# Side-chain changes in a nanobody directed at SecB

The target was the preprotein translocase subunit SecB from Micrococcales: MLPVVELTEIKVYEITGRRIDDPDAAVEPEQSLDVQARGSENWFETRVKLSVDTSEAQLLADVGAVFTFSEPLKVPQVAAGEFVEKVGVMAVYPFLREHIFTTAGRLGVAPPVLGLLRAGTFTIASDQQDSDR

The starting nanobody, numbered sequentially along its chain, was: EVQLVESGGGLVQPGGSLRLSCAASDYDTVIFRMGWYRQAPGKGREFVAAIDFRGKTNYADSVKGRFTISRDNSKNTVYLQMNSLRAEDTAVYYCAATESLFSRRLYWGQGTQVTVSS

This is the structural model for those sequences.
Amino acid sequence: MLPVVELTEIKVYEITGRRIDDPDAAVEPEQSLDVQARGSENWFETRVKLSVDTSEAQLLADVGAVFTFSEPLKVPQVAAGEFVEKVGVMAVYPFLREHIFTTAGRLGVAPPVLGLLRAGTFTIASDQQDSDR
Amino acid sequence: EVQLVESGGGLVQPGGSLRLSCAASDYDTVIFRMGWYRQAPGKGREFVAAIDFRGKTNYADSVKGRFTISRDNSKNTVYLQMNSLRAEDTAVYYCAATESLFSRRLYWGQGTQVTVSS
Repeated sequence: MLPVVELTEIKVYEITGRRIDDPDAAVEPEQSLDVQARGSENWFETRVKLSVDTSEAQLLADVGAVFTFSEPLKVPQVAAGEFVEKVGVMAVYPFLREHIFTTAGRLGVAPPVLGLLRAGTFTIASDQQDSDR
Repeated sequence: EVQLVESGGGLVQPGGSLRLSCAASDYDTVIFRMGWYRQAPGKGREFVAAIDFRGKTNYADSVKGRFTISRDNSKNTVYLQMNSLRAEDTAVYYCAATESLFSRRLYWGQGTQVTVSS
């Protein structure tokens, strides 16, 4: 039996944008997504940071979705990871998309085209490297 | 911050076995992947094995068939069963973990020495 889980808060940790006016500072367009999670018996948070670099701007949104449980629950790592992948990221992503779009508008630059996310489609990076970034 | 503590290293004869353990101490953070790297004297650190939160494993070619990684999801602990050990397996073995689903940034343990000597 699964506990009742409700999305109770969307926390914005950071929204930033910087216009690029120097053509020598322009970089190739790049998007990156960083997903982390944490929680305790009463709550669980999926936090997603979306960084978007374009020729016109550097944009970032860092947002967490906080879920609360109807009863105290110790979530095993497997279940927590599956929740993040299937539910948590999907709950956050629309807010990230809107923040990036709005920030681009405030800077007077074209909004970037963001890729679609689908539940259950995340792939963990290669295991063959030993570098720490 | 995630803290990783390895154990189980030691001296063993060729053909012998050892089991390494690594426990993560942070109770609030989700750890999406844990694994093992090793570093022999005078060489770079190399990947050995990893296991993700779903239980999917990946191994370096040099250890495939001899080493088995497993994870105790209830305790945030990963194990490396090393069988048919060879002299070239001698190294300091480091536990590694990532708390990010897509990032390859790793947190490292202090290392445990494995010595295979005839």

All structures and outcomes described here were computed, and none was measured experimentally.

## Arginine 104 to lysine and leucine 106 to glycine

All told, this variant was predicted to bind about as strongly as the starting design, which remained the reference. In the binder's CDR3, Lys104 exchanged arginine's contact with target Ala125 for packing on Gln128 and a hydrogen bond to the Gln129 backbone. Gly106 gave up only a marginal contact. Binder Arg33 gained a salt bridge to target Asp130 while binder Arg54 lost one to Glu85, so gains and losses may have cancelled.

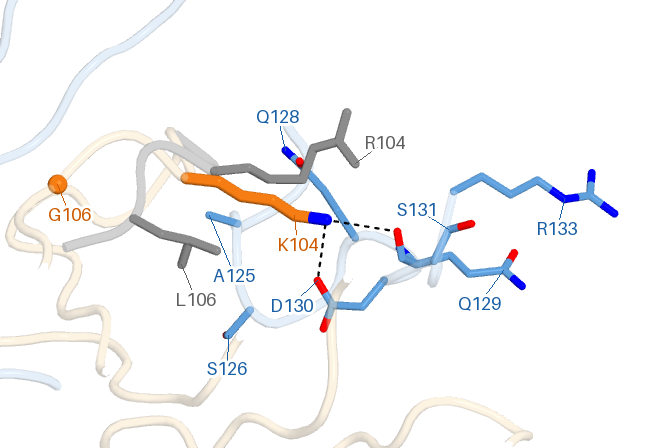
Arginine 104 to lysine and leucine 106 to glycine near target Ala125, Gln128 and Gln129, with old side chains gray, new ones orange and target residues blue. These views use one predicted model apiece and draw its polar contacts as dashes; a bond that most other predictions lack is treated as absent in the text.

## Arginine 33 to glutamine, serine 103 to tyrosine and leucine 106 to isoleucine

Were the binder to adopt these changes, the expected result would be a loss of binding. The variant could not be placed reliably on the target. Neutral glutamine could not retain the salt bridge from CDR1 Arg33 to target Asp127, while the two replaced CDR3 residues had only grazed the target. No single cause was isolated.

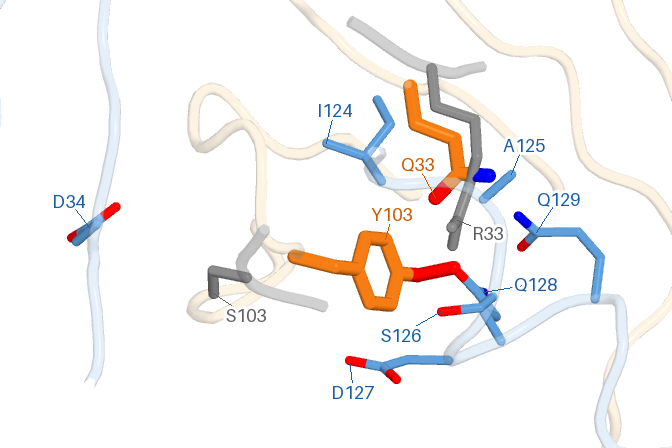
Arginine 33 to glutamine and serine 103 to tyrosine near target Asp34 and Asp127.

## Phenylalanine 32 to valine and phenylalanine 53 to glutamine

Modelling indicated that this pair greatly weakened the interface, leaving no dependable pose. Phe32 in CDR1 had rested on target Val84, and Phe53 in CDR2 on Val78, Gly81 and Ile124. A smaller and a more polar side chain probably covered this largely nonpolar surface poorly.

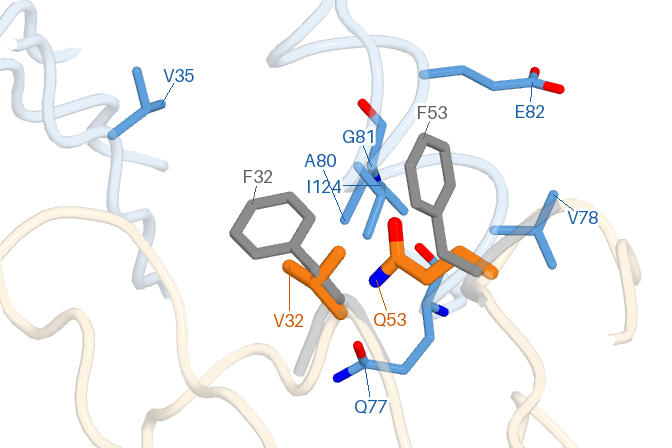
Phenylalanine 32 to valine and phenylalanine 53 to glutamine, overlaid on the reference pose near target Val78, Gly81 and Ile124.

## Phenylalanine 53 to lysine, serine 100 to tryptophan and leucine 101 to tryptophan

In simulations, this variant bound far less favorably than the reference and found no convincing position. In CDR3, Ser100 had hydrogen-bonded to target Asp34 and Val35, while Leu101 paired with the Val35 backbone and packed against Val35 and Phe122. Two bulky indoles may have crowded this target strand, although losing the Phe53 ring could also have been responsible.

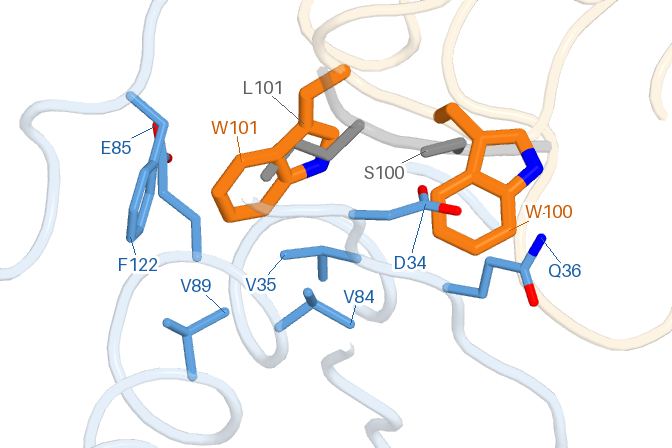
Serine 100 and leucine 101 to tryptophan, overlaid on the reference pose near target Asp34, Val35 and Phe122.

## Valine 30 to asparagine, phenylalanine 53 to leucine and arginine 54 to tyrosine

The binder bearing these changes was predicted to adhere much worse than the reference, with no trustworthy pose. CDR1 Val30 had packed on target Ala37 and Phe44, a nonpolar setting presumably ill suited to asparagine. CDR2 simultaneously lost the Phe53 ring and the charge that paired Arg54 with target Glu85.

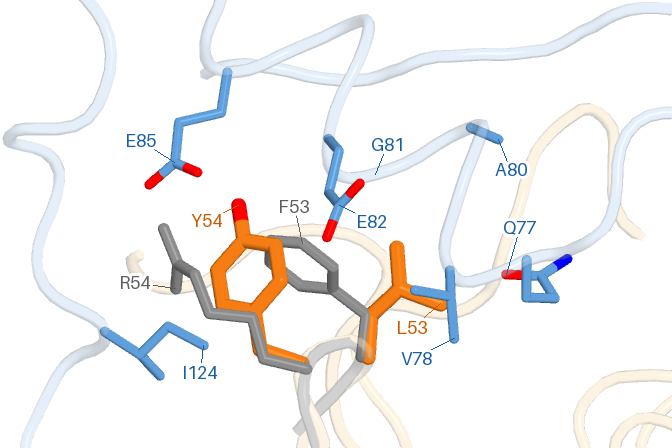
Phenylalanine 53 to leucine and arginine 54 to tyrosine, overlaid on the reference pose near target Val78, Gly81 and Glu85.

## Arginine 33 to tyrosine and glutamate 99 to aspartate

Overall, this variant was predicted to bind more strongly, and it became the reference. Tyr33 traded the salt bridge with target Asp127 for packing on Phe122. In CDR3, the shorter Asp99 hydrogen-bonded to target Gln36, which glutamate had only brushed. The pose shifted, and binder Ser100 lost its bond to the Val35 backbone. Either new contact may have outweighed the losses.

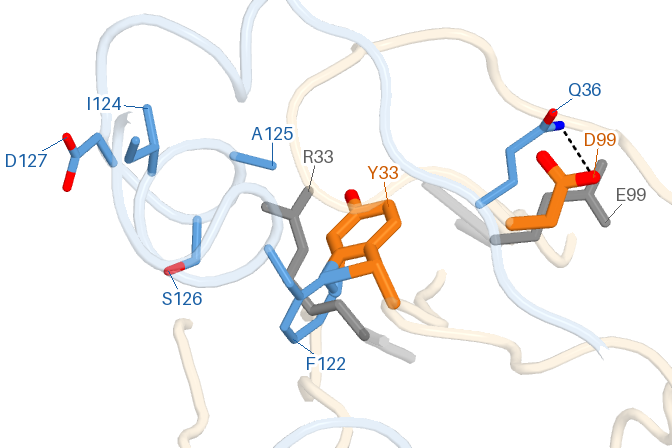
Arginine 33 to tyrosine and glutamate 99 to aspartate near target Gln36, Phe122 and Asp127.

## Isoleucine 31 to glutamate and aspartate 99 to glutamate

With these changes, the expected result was a severe loss of binding, and no reliable complex emerged. CDR1 Ile31 had bonded through its backbone to target Gln77, and Asp99 had bonded to Gln36. Because the starting design accommodated Glu99, the new charge at position 31 was the likelier cause.

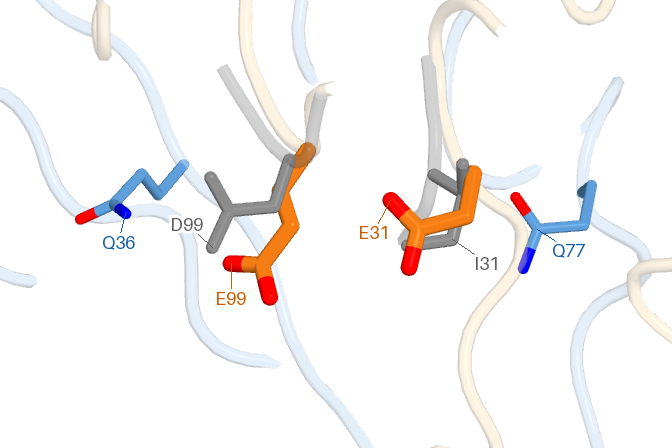
Isoleucine 31 and aspartate 99 to glutamate, overlaid on the reference pose near target Gln36 and Gln77.

## Tyrosine 33 to tryptophan and isoleucine 51 to phenylalanine

The model suggested that this pair left interface strength essentially intact, and the reference was kept. In a shifted pose, Trp33 lay against target Ser126 and Gln129 instead of Phe122, and binder Val30 gained contact with Ala80. CDR2 position 51 made no lasting target contact with either side chain. One set of contacts apparently substituted for another.

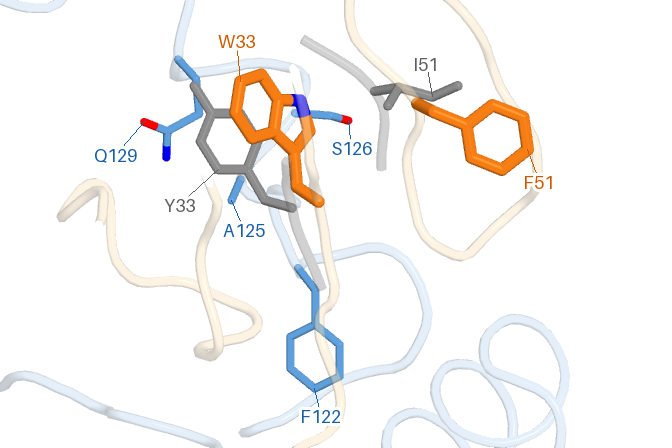
Tyrosine 33 to tryptophan and isoleucine 51 to phenylalanine near target Phe122, Ser126 and Gln129.

## Aspartate 28 to glycine, isoleucine 31 to proline and tyrosine 33 to tryptophan

In the simulated complex, this CDR1 variant bound far less favorably, and its placement was uncertain. Asp28 had engaged target Gly39 through backbone atoms, which glycine retains, and Trp33 had just been tolerated. Suspicion therefore fell on proline, which restricts the backbone and lacks an amide hydrogen, at a position that had bonded to target Gln77.

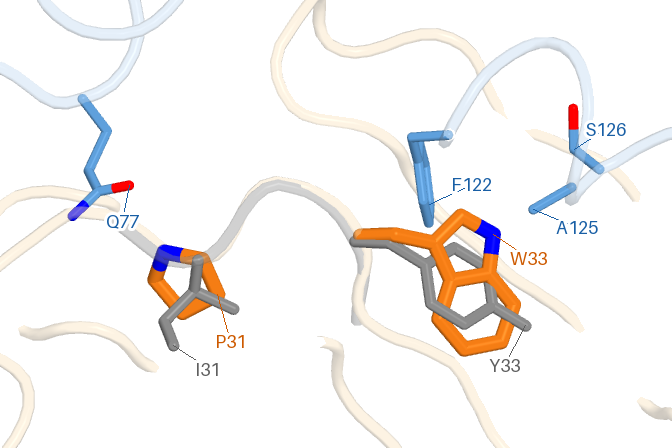
Isoleucine 31 to proline and tyrosine 33 to tryptophan, overlaid on the reference pose near target Gln77 and Phe122.

## Phenylalanine 32 to glutamate and alanine 50 to leucine

A binder carrying both changes was predicted to hold the target much more weakly, without a credible pose. Glutamate replaced the ring on target Val84 with a charge that would be costly to bury. CDR2 Ala50 had made no persistent target contact, although leucine might have disturbed the binder itself.

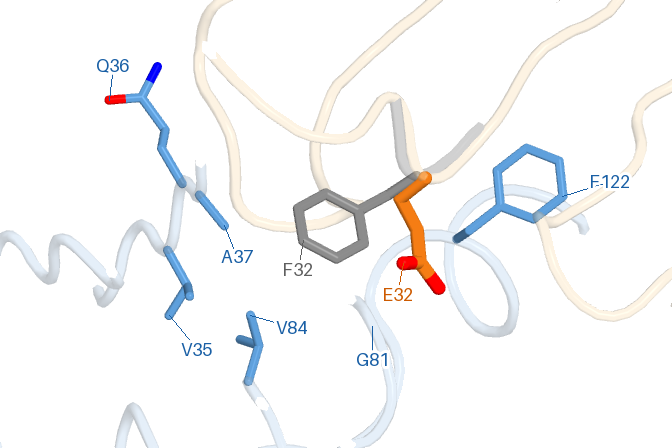
Phenylalanine 32 to glutamate, overlaid on the reference pose near target Val35, Gly81 and Val84.

## Aspartate 28 to glycine and serine 103 to leucine

On balance, this variant was predicted to bind more strongly, and both changes were carried forward. Gly28 preserved the backbone bond to target Gly39 as the pose shifted. Leu103 packed on target Ala125, whereas serine had only skimmed Asp34. The added nonpolar contact may have helped, as might removing a negative charge near an acidic target.

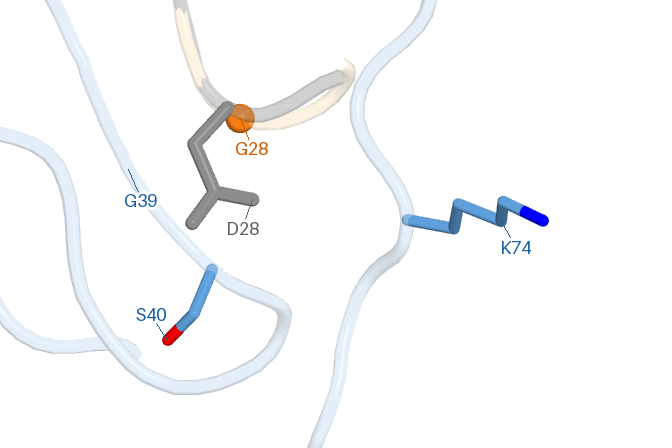
Aspartate 28 to glycine near target Gly39, Ser40 and Lys74.

## Tyrosine 33 to tryptophan and leucine 101 to phenylalanine

Were the binder to take on this pair, a large loss of binding would be expected. No pose was well supported. Tyr33 had by now been only loosely touching target Ala125 and Ser126, whereas Leu101 still sat against Val35 and Phe122. As with tryptophan earlier, an aromatic ring may have been too bulky at position 101.

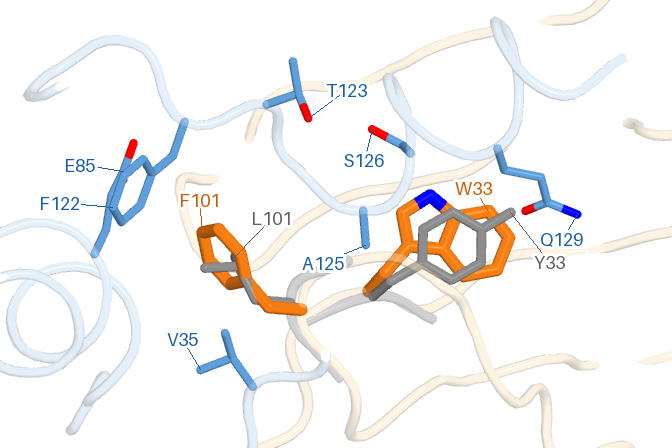
Tyrosine 33 to tryptophan and leucine 101 to phenylalanine near target Val35, Phe122 and Ser126.

## Valine 30 to phenylalanine, threonine 98 to serine and arginine 104 to asparagine

According to the model, these changes strengthened the interface, and the variant became the reference. Phe30 kept the backbone bond and packing with target Ala37 and, in place of Phe44, reached Gln77, Ala80 and Gly81 on the helix. Asn104 stayed against target Asp34 without arginine's bond to Leu33, and CDR3 position 98 remained out of steady contact. As the pose shifted, binder Thr29 lost its bond to Gln77 and Phe53 left Val78. A ring spanning strand and helix plausibly explained the gain, but was not tested alone.

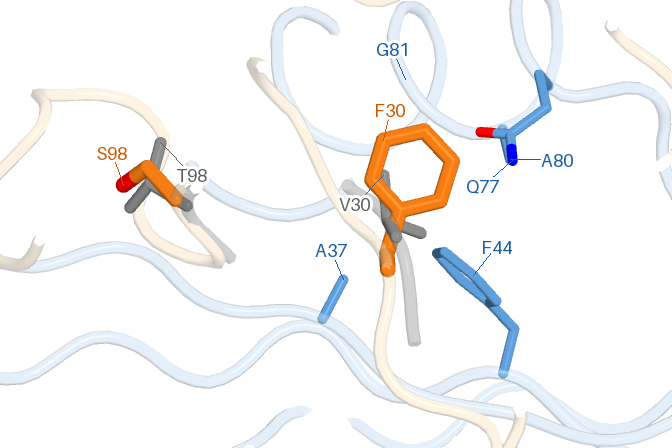
Valine 30 to phenylalanine and threonine 98 to serine, shown with target Ala37, Phe44, Gln77, Ala80 and Gly81.

## Arginine 54 to tyrosine and asparagine 104 to arginine

In simulations, this variant bound far less favorably than the reference and could not be confidently positioned. Arg54 had been forming salt bridges with target Glu82 and Glu85, which tyrosine could not replace. Arginine had occupied position 104 in earlier references, making position 54 the more probable cause.

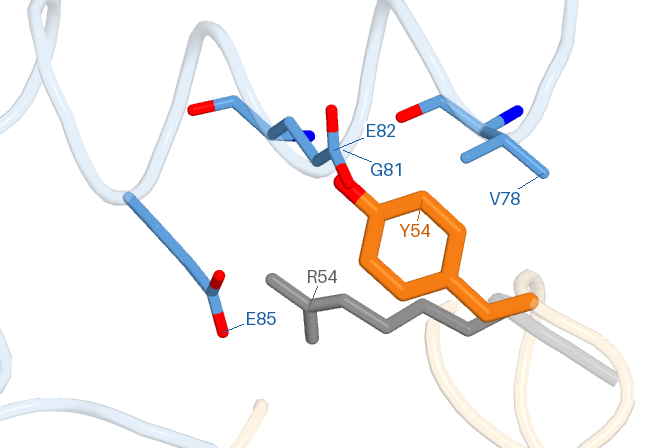
Arginine 54 to tyrosine, overlaid on the reference pose near target Glu82 and Glu85.

## Tyrosine 33 and arginine 54 to asparagine

The binder bearing both asparagines was predicted to attach much worse, with an unreliable pose. Tyr33 no longer had a stable target contact to lose, which again pointed to the missing positive charge beside target Glu82 and Glu85.

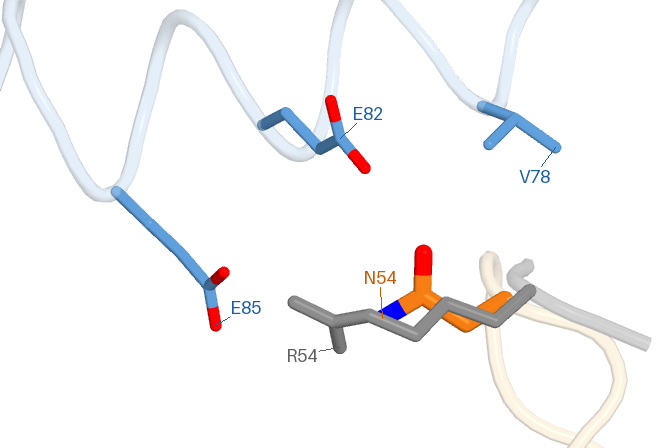
Arginine 54 to asparagine near target Val78, Glu82 and Glu85.

## Phenylalanine 32 to serine, arginine 54 to serine and leucine 106 to lysine

All told, this variant was predicted to bind far more weakly, and no convincing arrangement emerged. The small serines removed both the ring on target Val84 and the charge facing Glu82 and Glu85. Leu106 had lacked steady target contact and probably mattered less.

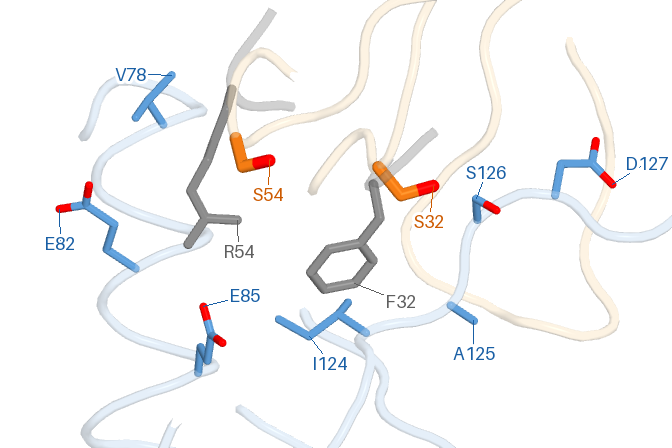
Phenylalanine 32 and arginine 54 to serine, shown with target Val78, Glu82 and Glu85.

## The final design and the preferences of SecB

The best design carried Gly28, Phe30, Tyr33, Ser98, Asp99, Leu103 and Asn104. It had a confidently modelled interface and was predicted to bind far better than the starting nanobody.

Its sequence was: EVQLVESGGGLVQPGGSLRLSCAASDYGTFIFYMGWYRQAPGKGREFVAAIDFRGKTNYADSVKGRFTISRDNSKNTVYLQMNSLRAEDTAVYYCAASDSLFLNRLYWGQGTQVTVSS

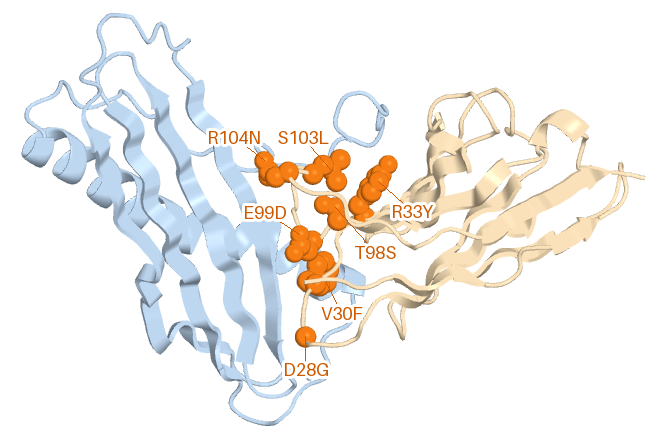
The final complex, with the target pale blue, the binder pale orange and side chains differing from the start as orange spheres.

The predictions favored a binder that gripped the target strand from Leu33 to Gly39 and covered the neighboring helix. Binder positions 28, 30 and 101 supplied backbone hydrogen bonds to the strand, while Asp99, Ser100 and Arg105 met its polar Gln36 and Asp34. Leu101 and Phe102 covered target Val35 and Phe122. Along the helix, the favored side chains were phenylalanines at binder positions 30, 32 and 53, with arginine at 54 facing Glu82 and Glu85. Positions 33 and 104 were more permissive.

The predictions argued against replacing Phe32, Phe53 or Arg54, putting an aromatic ring at 101, or placing glutamate or proline at 31. Because every variant combined changes, these preferences remained inferences from recurring patterns.